The starting design was a helical minibinder of 72 residues directed against dihydrofolate reductase from Alphaproteobacteria. How it sat on the enzyme was uncertain, as it could not be placed there with confidence.

Target sequence: MLTLIVARAQNGAIGRGNTIPWSAPEDLAFFQRETLGGALIMGRNTWESLPKRPLPRRLNIVVTSRPLHEEGALVASLTTARDMAEAAGYARVYAIGGAGIYGAFLPQADRLLITEVDLTIADANTFFPPVALETWRKTAQIELRSAAPSCRLCEYLRK

Starting binder sequence: KELSFGFLIYINDLVDSEIFGGDMTTDESIDFLNSLRENPGDLDSILELYRDHENYDRAAEHIREEFDSWMS

All structures and outcomes described here were computed, and none was measured in an experiment. Each mutant was made from, and compared with, the best design at that point, termed the current lead.

## Mutant 1: M24->T

With M24->T in place, the binder was predicted to hold the target more loosely. Position 24 lay in a binder loop, but neither version had a reliable placement, so contacts could not explain the loss. The starting design remained the current lead.

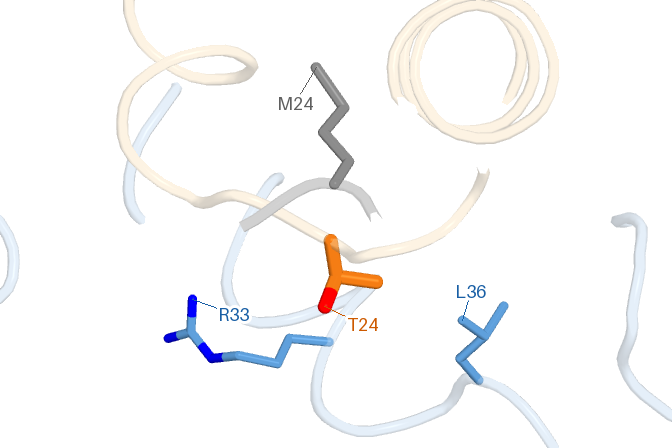
M24->T with target R33 and L36, showing the old side chain in gray, the new one in orange and target residues in blue. Here and below, any dashes link polar atoms that lie close in one sampled model; the description keeps to bonds found in a majority of the models.

## Mutant 2: S17->D

On evaluation, the S17->D mutant was expected to bind about as strongly as the current lead. The mutation added a negative charge to the binder's first helix, left the placement unresolved and was not kept.

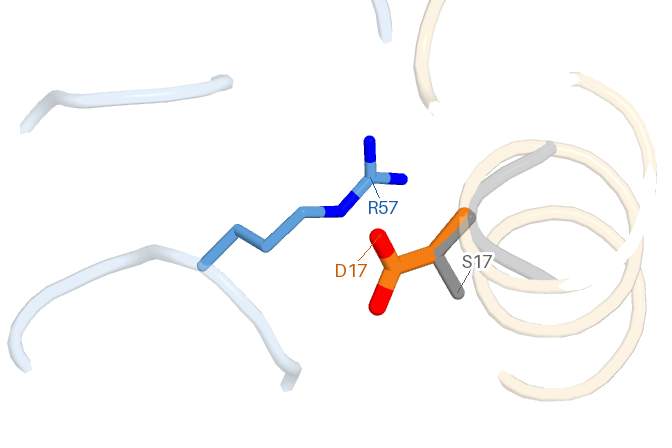
S17->D with target R57.

## Mutant 3: D13->S

D13->S rendered the binder less potent in predicted binding. It replaced a carboxylate on the first helix with a short, neutral side chain. The acid may have been useful, although neither complex was certain enough to identify a partner for it. D13 was retained.

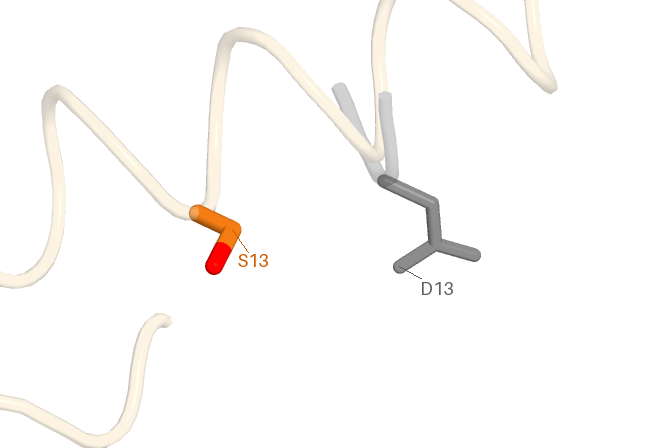
D13->S, with the old binder laid onto the new pose and no target residue near enough to draw.

## Mutant 4: D13->Q

Once D13->Q was introduced, modelled binding became looser. Glutamine could still form hydrogen bonds but was longer and uncharged. Together with the serine result, this suggested a need for the charge or shape of aspartate, though the pose stayed uncertain. The mutation was dropped.

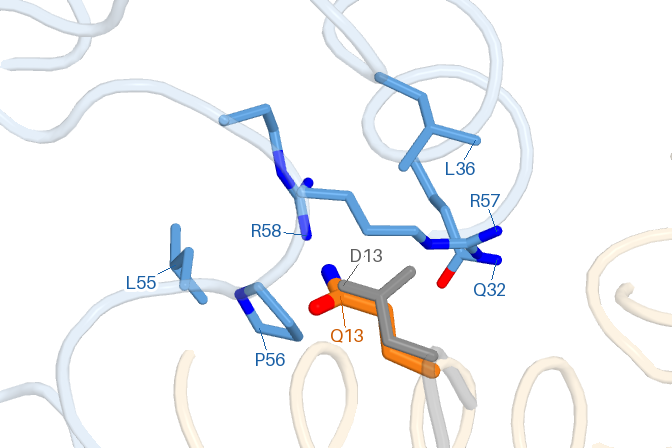
D13->Q with target Q32, L36, L55, P56, R57 and R58.

## Mutant 5: N34->S

The N34->S mutant was predicted to bind more strongly and became the current lead. The binder could now be placed with confidence, with S34 on its second helix just grazing target P25. A smaller side chain may have let the helix settle against the target, but so slight a contact did not itself explain the gain.

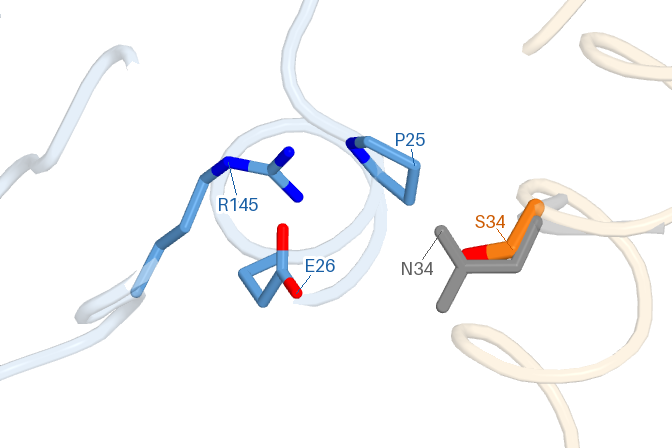
N34->S with target P25, E26 and R145.

## Mutant 6: D13->S

Made in the S34 background, D13->S again lowered predicted binding. Binder D13 had formed salt bridges with target R57 and R58, hydrogen-bonded to Q32 and rested against P56. With serine, the complex lost its reliable placement. This pointed to charge pairing as an anchor, consistent with both earlier losses at this position, and D13 stayed.

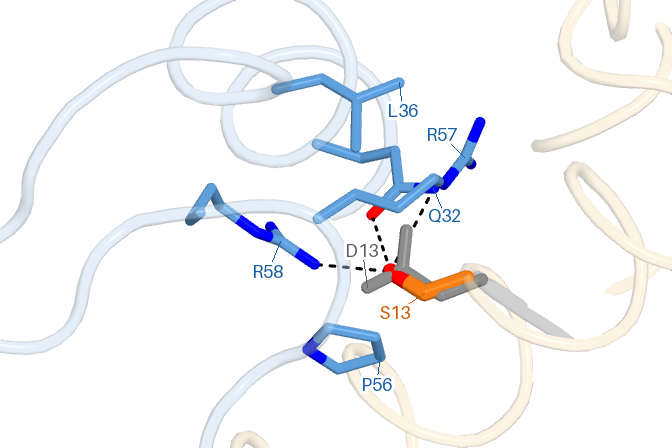
D13->S with target Q32, L36, P56, R57 and R58.

## Mutant 7: G6->F

With G6->F, the binder was predicted to grip the target far more tightly. The glycine, on the first helix, had only skimmed target L50, P51 and L55, whereas phenylalanine nestled against F31, T46, L50, L55 and I96. Filling this largely hydrophobic pocket probably outweighed the loss of packing between binder D13 and target P56. The mutation was carried forward.

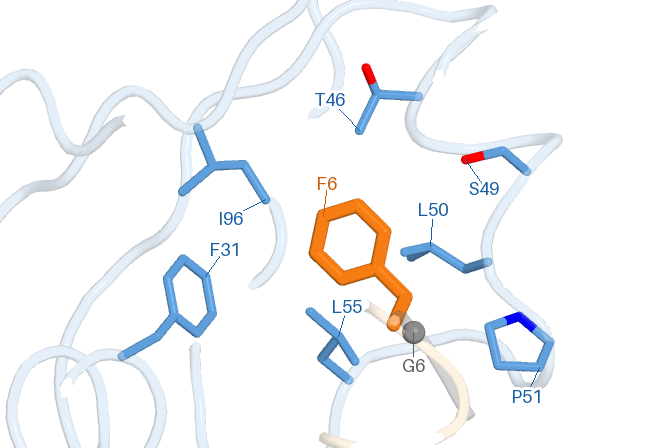
G6->F with target F31, T46, S49, L50, P51, L55 and I96.

## Mutant 8: S17->D

Evaluated in this new background, S17->D roughly matched the current lead in predicted affinity. Aspartate lay against target R57, which serine had only brushed, but formed no salt bridge despite their opposite charges. Binder S34 also lost its packing against target P25. Serine was kept at position 17.

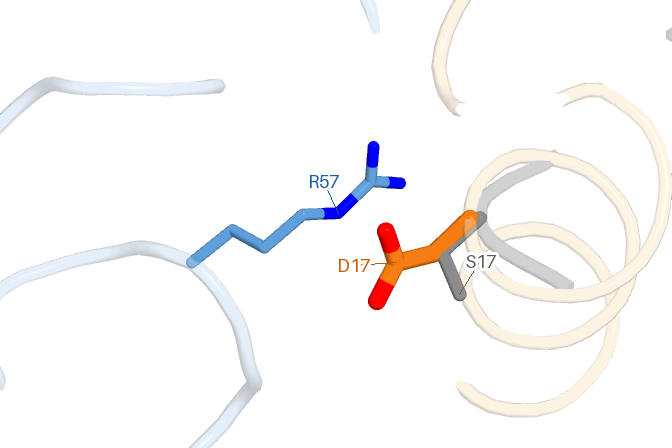
S17->D beside target R57.

## Mutant 9: L8->I

L8->I made the design a weaker binder in the prediction and was set aside. Both side chains reached from the first helix to target L28. Elsewhere, binder D13 regained contact with target P56, while binder S34 lost its packing on target P25. Isoleucine branches closer to the backbone and may have fitted less well, but the contacts gave no clear cause.

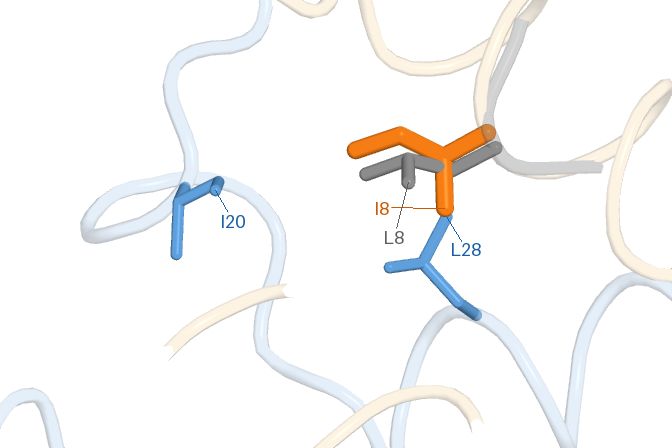
L8->I with target I20 and L28.

## Mutant 10: R37->I

Once R37->I was introduced, computed binding tightened. The arginine, on the second helix, had lain against target W22 and P25 with its positive charge close to target R145. Isoleucine packed against target S23 and P25, plausibly preserving a nonpolar contact while relieving repulsion. Although binder N12 lost its hydrogen bond to target Q32, this mutant became the current lead.

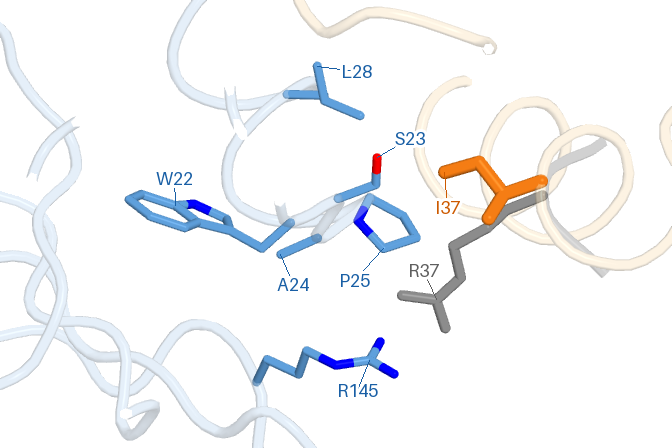
R37->I with target W22, S23, A24, P25, L28 and R145.

## Mutant 11: E2->N

The E2->N mutant was expected to bind about as well as the current lead and was not kept. In the binder's N-terminal loop, glutamate had scarcely reached target T19, and asparagine found no consistent partner. A new backbone hydrogen bond between binder M24 and target R33 brought no evident benefit.

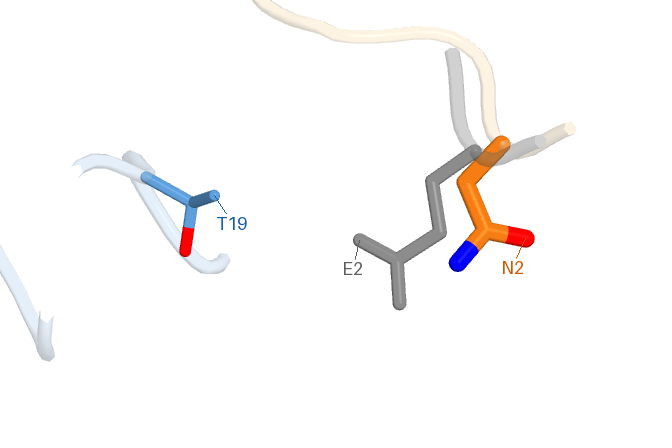
E2->N with target T19.

## Mutant 12: S17->E

S17->E left the binder neither more nor less potent in predicted binding. Serine by now rested against target R57, and glutamate did the same without forming a salt bridge. As with aspartate, placing an acid near the arginine was not enough, and S17 remained.

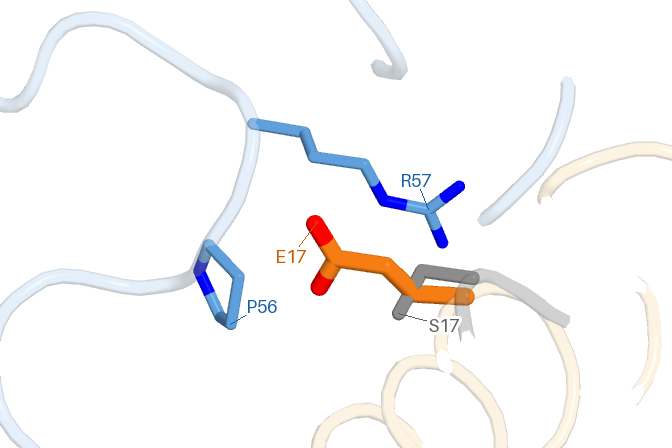
S17->E with target P56 and R57.

## Mutant 13: M24->Y

With M24->Y, the binder was modelled to bind much as before. Methionine and tyrosine each made only glancing contact with target R33, so the ring apparently found little to engage from this loop. Methionine was retained.

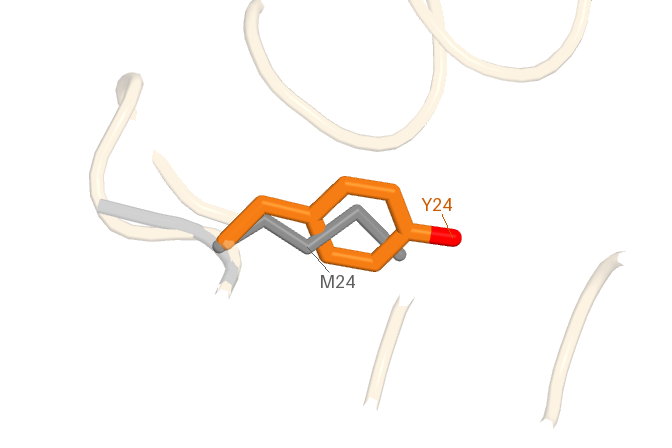
M24->Y, with no target residue near enough to draw.

## Mutant 14: L8->Q

On evaluation, L8->Q gave weaker predicted binding than the current lead. Glutamine kept the contact with target L28 and added a hydrogen bond to target S23. Binder Y10 gained packing against target P51 and binder M24 a backbone hydrogen bond to target R33, but binder I9 lost its packing on target Q32. Since isoleucine had also fared worse, both the shape and the nonpolar character of leucine probably mattered. L8 stayed.

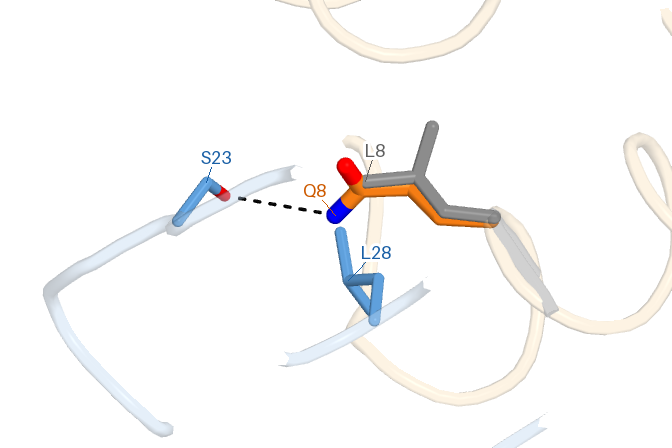
L8->Q with target S23 and L28.

## Mutant 15: N12->L

N12->L rendered the binder more potent in predicted binding and was carried forward. The asparagine, on the first helix, had been left with only marginal contact to target Q32. Leucine packed against that residue, and binder D13 again met target P56. Leucine may have helped by covering the aliphatic part of the glutamine, and by favoring a helix more than asparagine does.

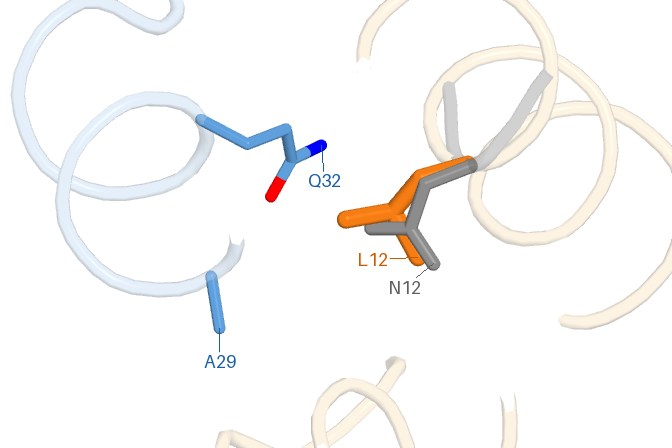
N12->L with target A29 and Q32.

## Mutant 16: F6->V

Once F6->V was made, the binder was predicted to hold the target far more loosely. Valine still met target L50 and P51 but no longer reached F31, T46, L55 or I96. Binder Y10 gained contact with target P51, while binder I9 lost its packing on target Q32. Like glycine, valine appeared too small to fill the pocket, and F6 was retained.

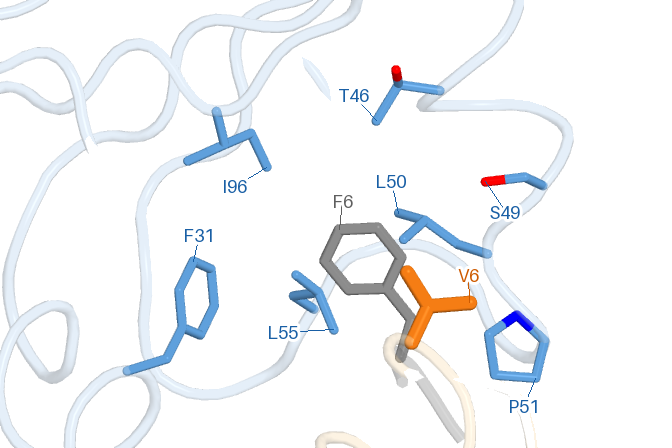
F6->V with target F31, T46, S49, L50, P51, L55 and I96.

## Mutant 17: T26->W

The T26->W mutant was computed to bind about as strongly as the current lead. On the second helix, threonine's hydrogen bond to target R33 gave way to tryptophan packing across target E26, A29, F30, R33 and L144. Binder F5 also gained contact with target I20. The broader surface may merely have offset the lost bond, and the mutation was not adopted.

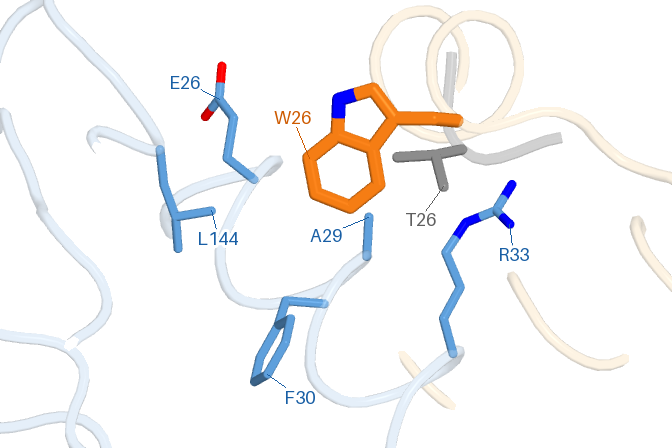
T26->W with target E26, A29, F30, R33 and L144.

## Mutant 18: E66->A

E66->A left predicted binding essentially unchanged. The glutamate, on the binder's fourth helix, had formed a salt bridge with target K52, whereas alanine made no lasting target contact. That charge pair therefore seemed to contribute little. The current lead kept E66.

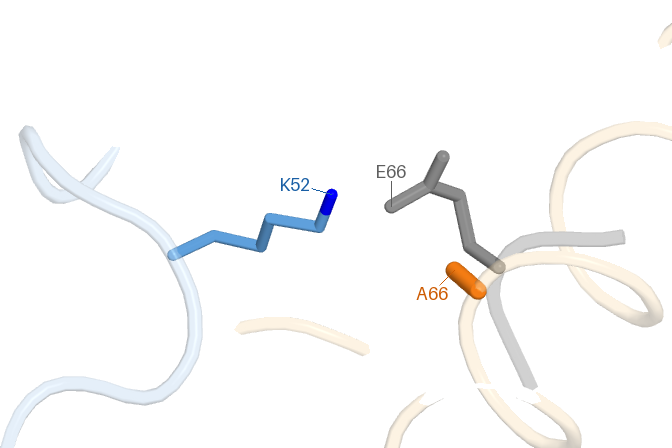
E66->A with target K52.

## Mutant 19: L12->Y

With L12->Y in place, modelled binding loosened. Tyrosine kept the contact with target Q32 and added A29, but its neighbors on the binder paid a price: I9 lost its packing on Q32, D16 its hydrogen bond to Q32, and D13 its backbone hydrogen bond to target R57. The bulky ring probably disturbed this network, and L12 was kept.

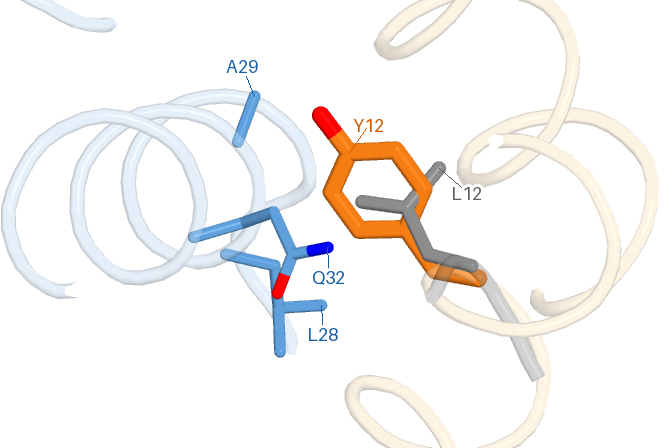
L12->Y with target L28, A29 and Q32.

## The resulting design

The best design of the series carried G6->F + N12->L + N34->S + R37->I. It had a confidently modelled interface and was predicted to bind far more strongly than the starting design.

Final binder sequence: KELSFFFLIYILDLVDSEIFGGDMTTDESIDFLSSLIENPGDLDSILELYRDHENYDRAAEHIREEFDSWMS

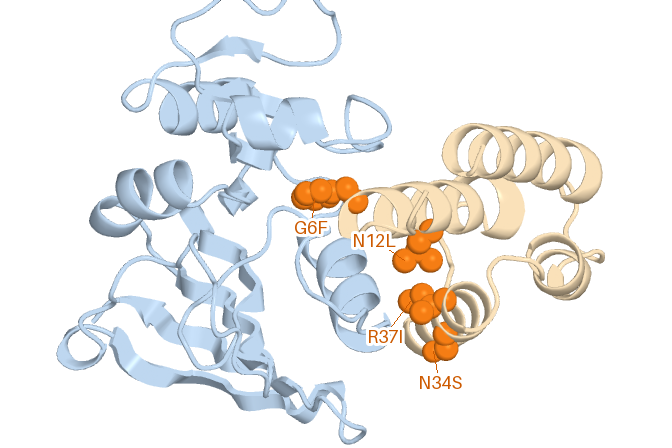
The whole final complex, with the target in pale blue, the binder in pale orange and side chains that differ from the start as orange spheres.

## What the predictions favored

The binder's first helix carried most of the interface. Above all, the predictions favored a large hydrophobic side chain at binder position 6, where phenylalanine reached target F31, T46, L50, P51, L55 and I96. They also favored aspartate at position 13, paired with target R57 and R58, and leucines at positions 8 and 12, against target L28 and Q32 respectively. On the second helix, they preferred a small serine at 34 and a nonpolar isoleucine at 37, near target P25.

Binder F5, F7, I9, Y10, I30, L33 and W70 supplied further packing, and D16 linked target Q32 and R57, but none was mutated, so their individual importance remained untested. The substitutions tried at binder positions 2, 17, 26 and 66 made little difference. Position 24 tolerated tyrosine, although threonine fared worse in the starting background.

The predictions argued against a small residue at binder position 6, a neutral replacement for D13, isoleucine or glutamine at 8, a bulky ring at 12, and arginine at 37 near target R145. Added contacts alone did not ensure a gain. The favored binder filled the hydrophobic pocket and kept its acidic anchor without crowding the network around target Q32 and R57.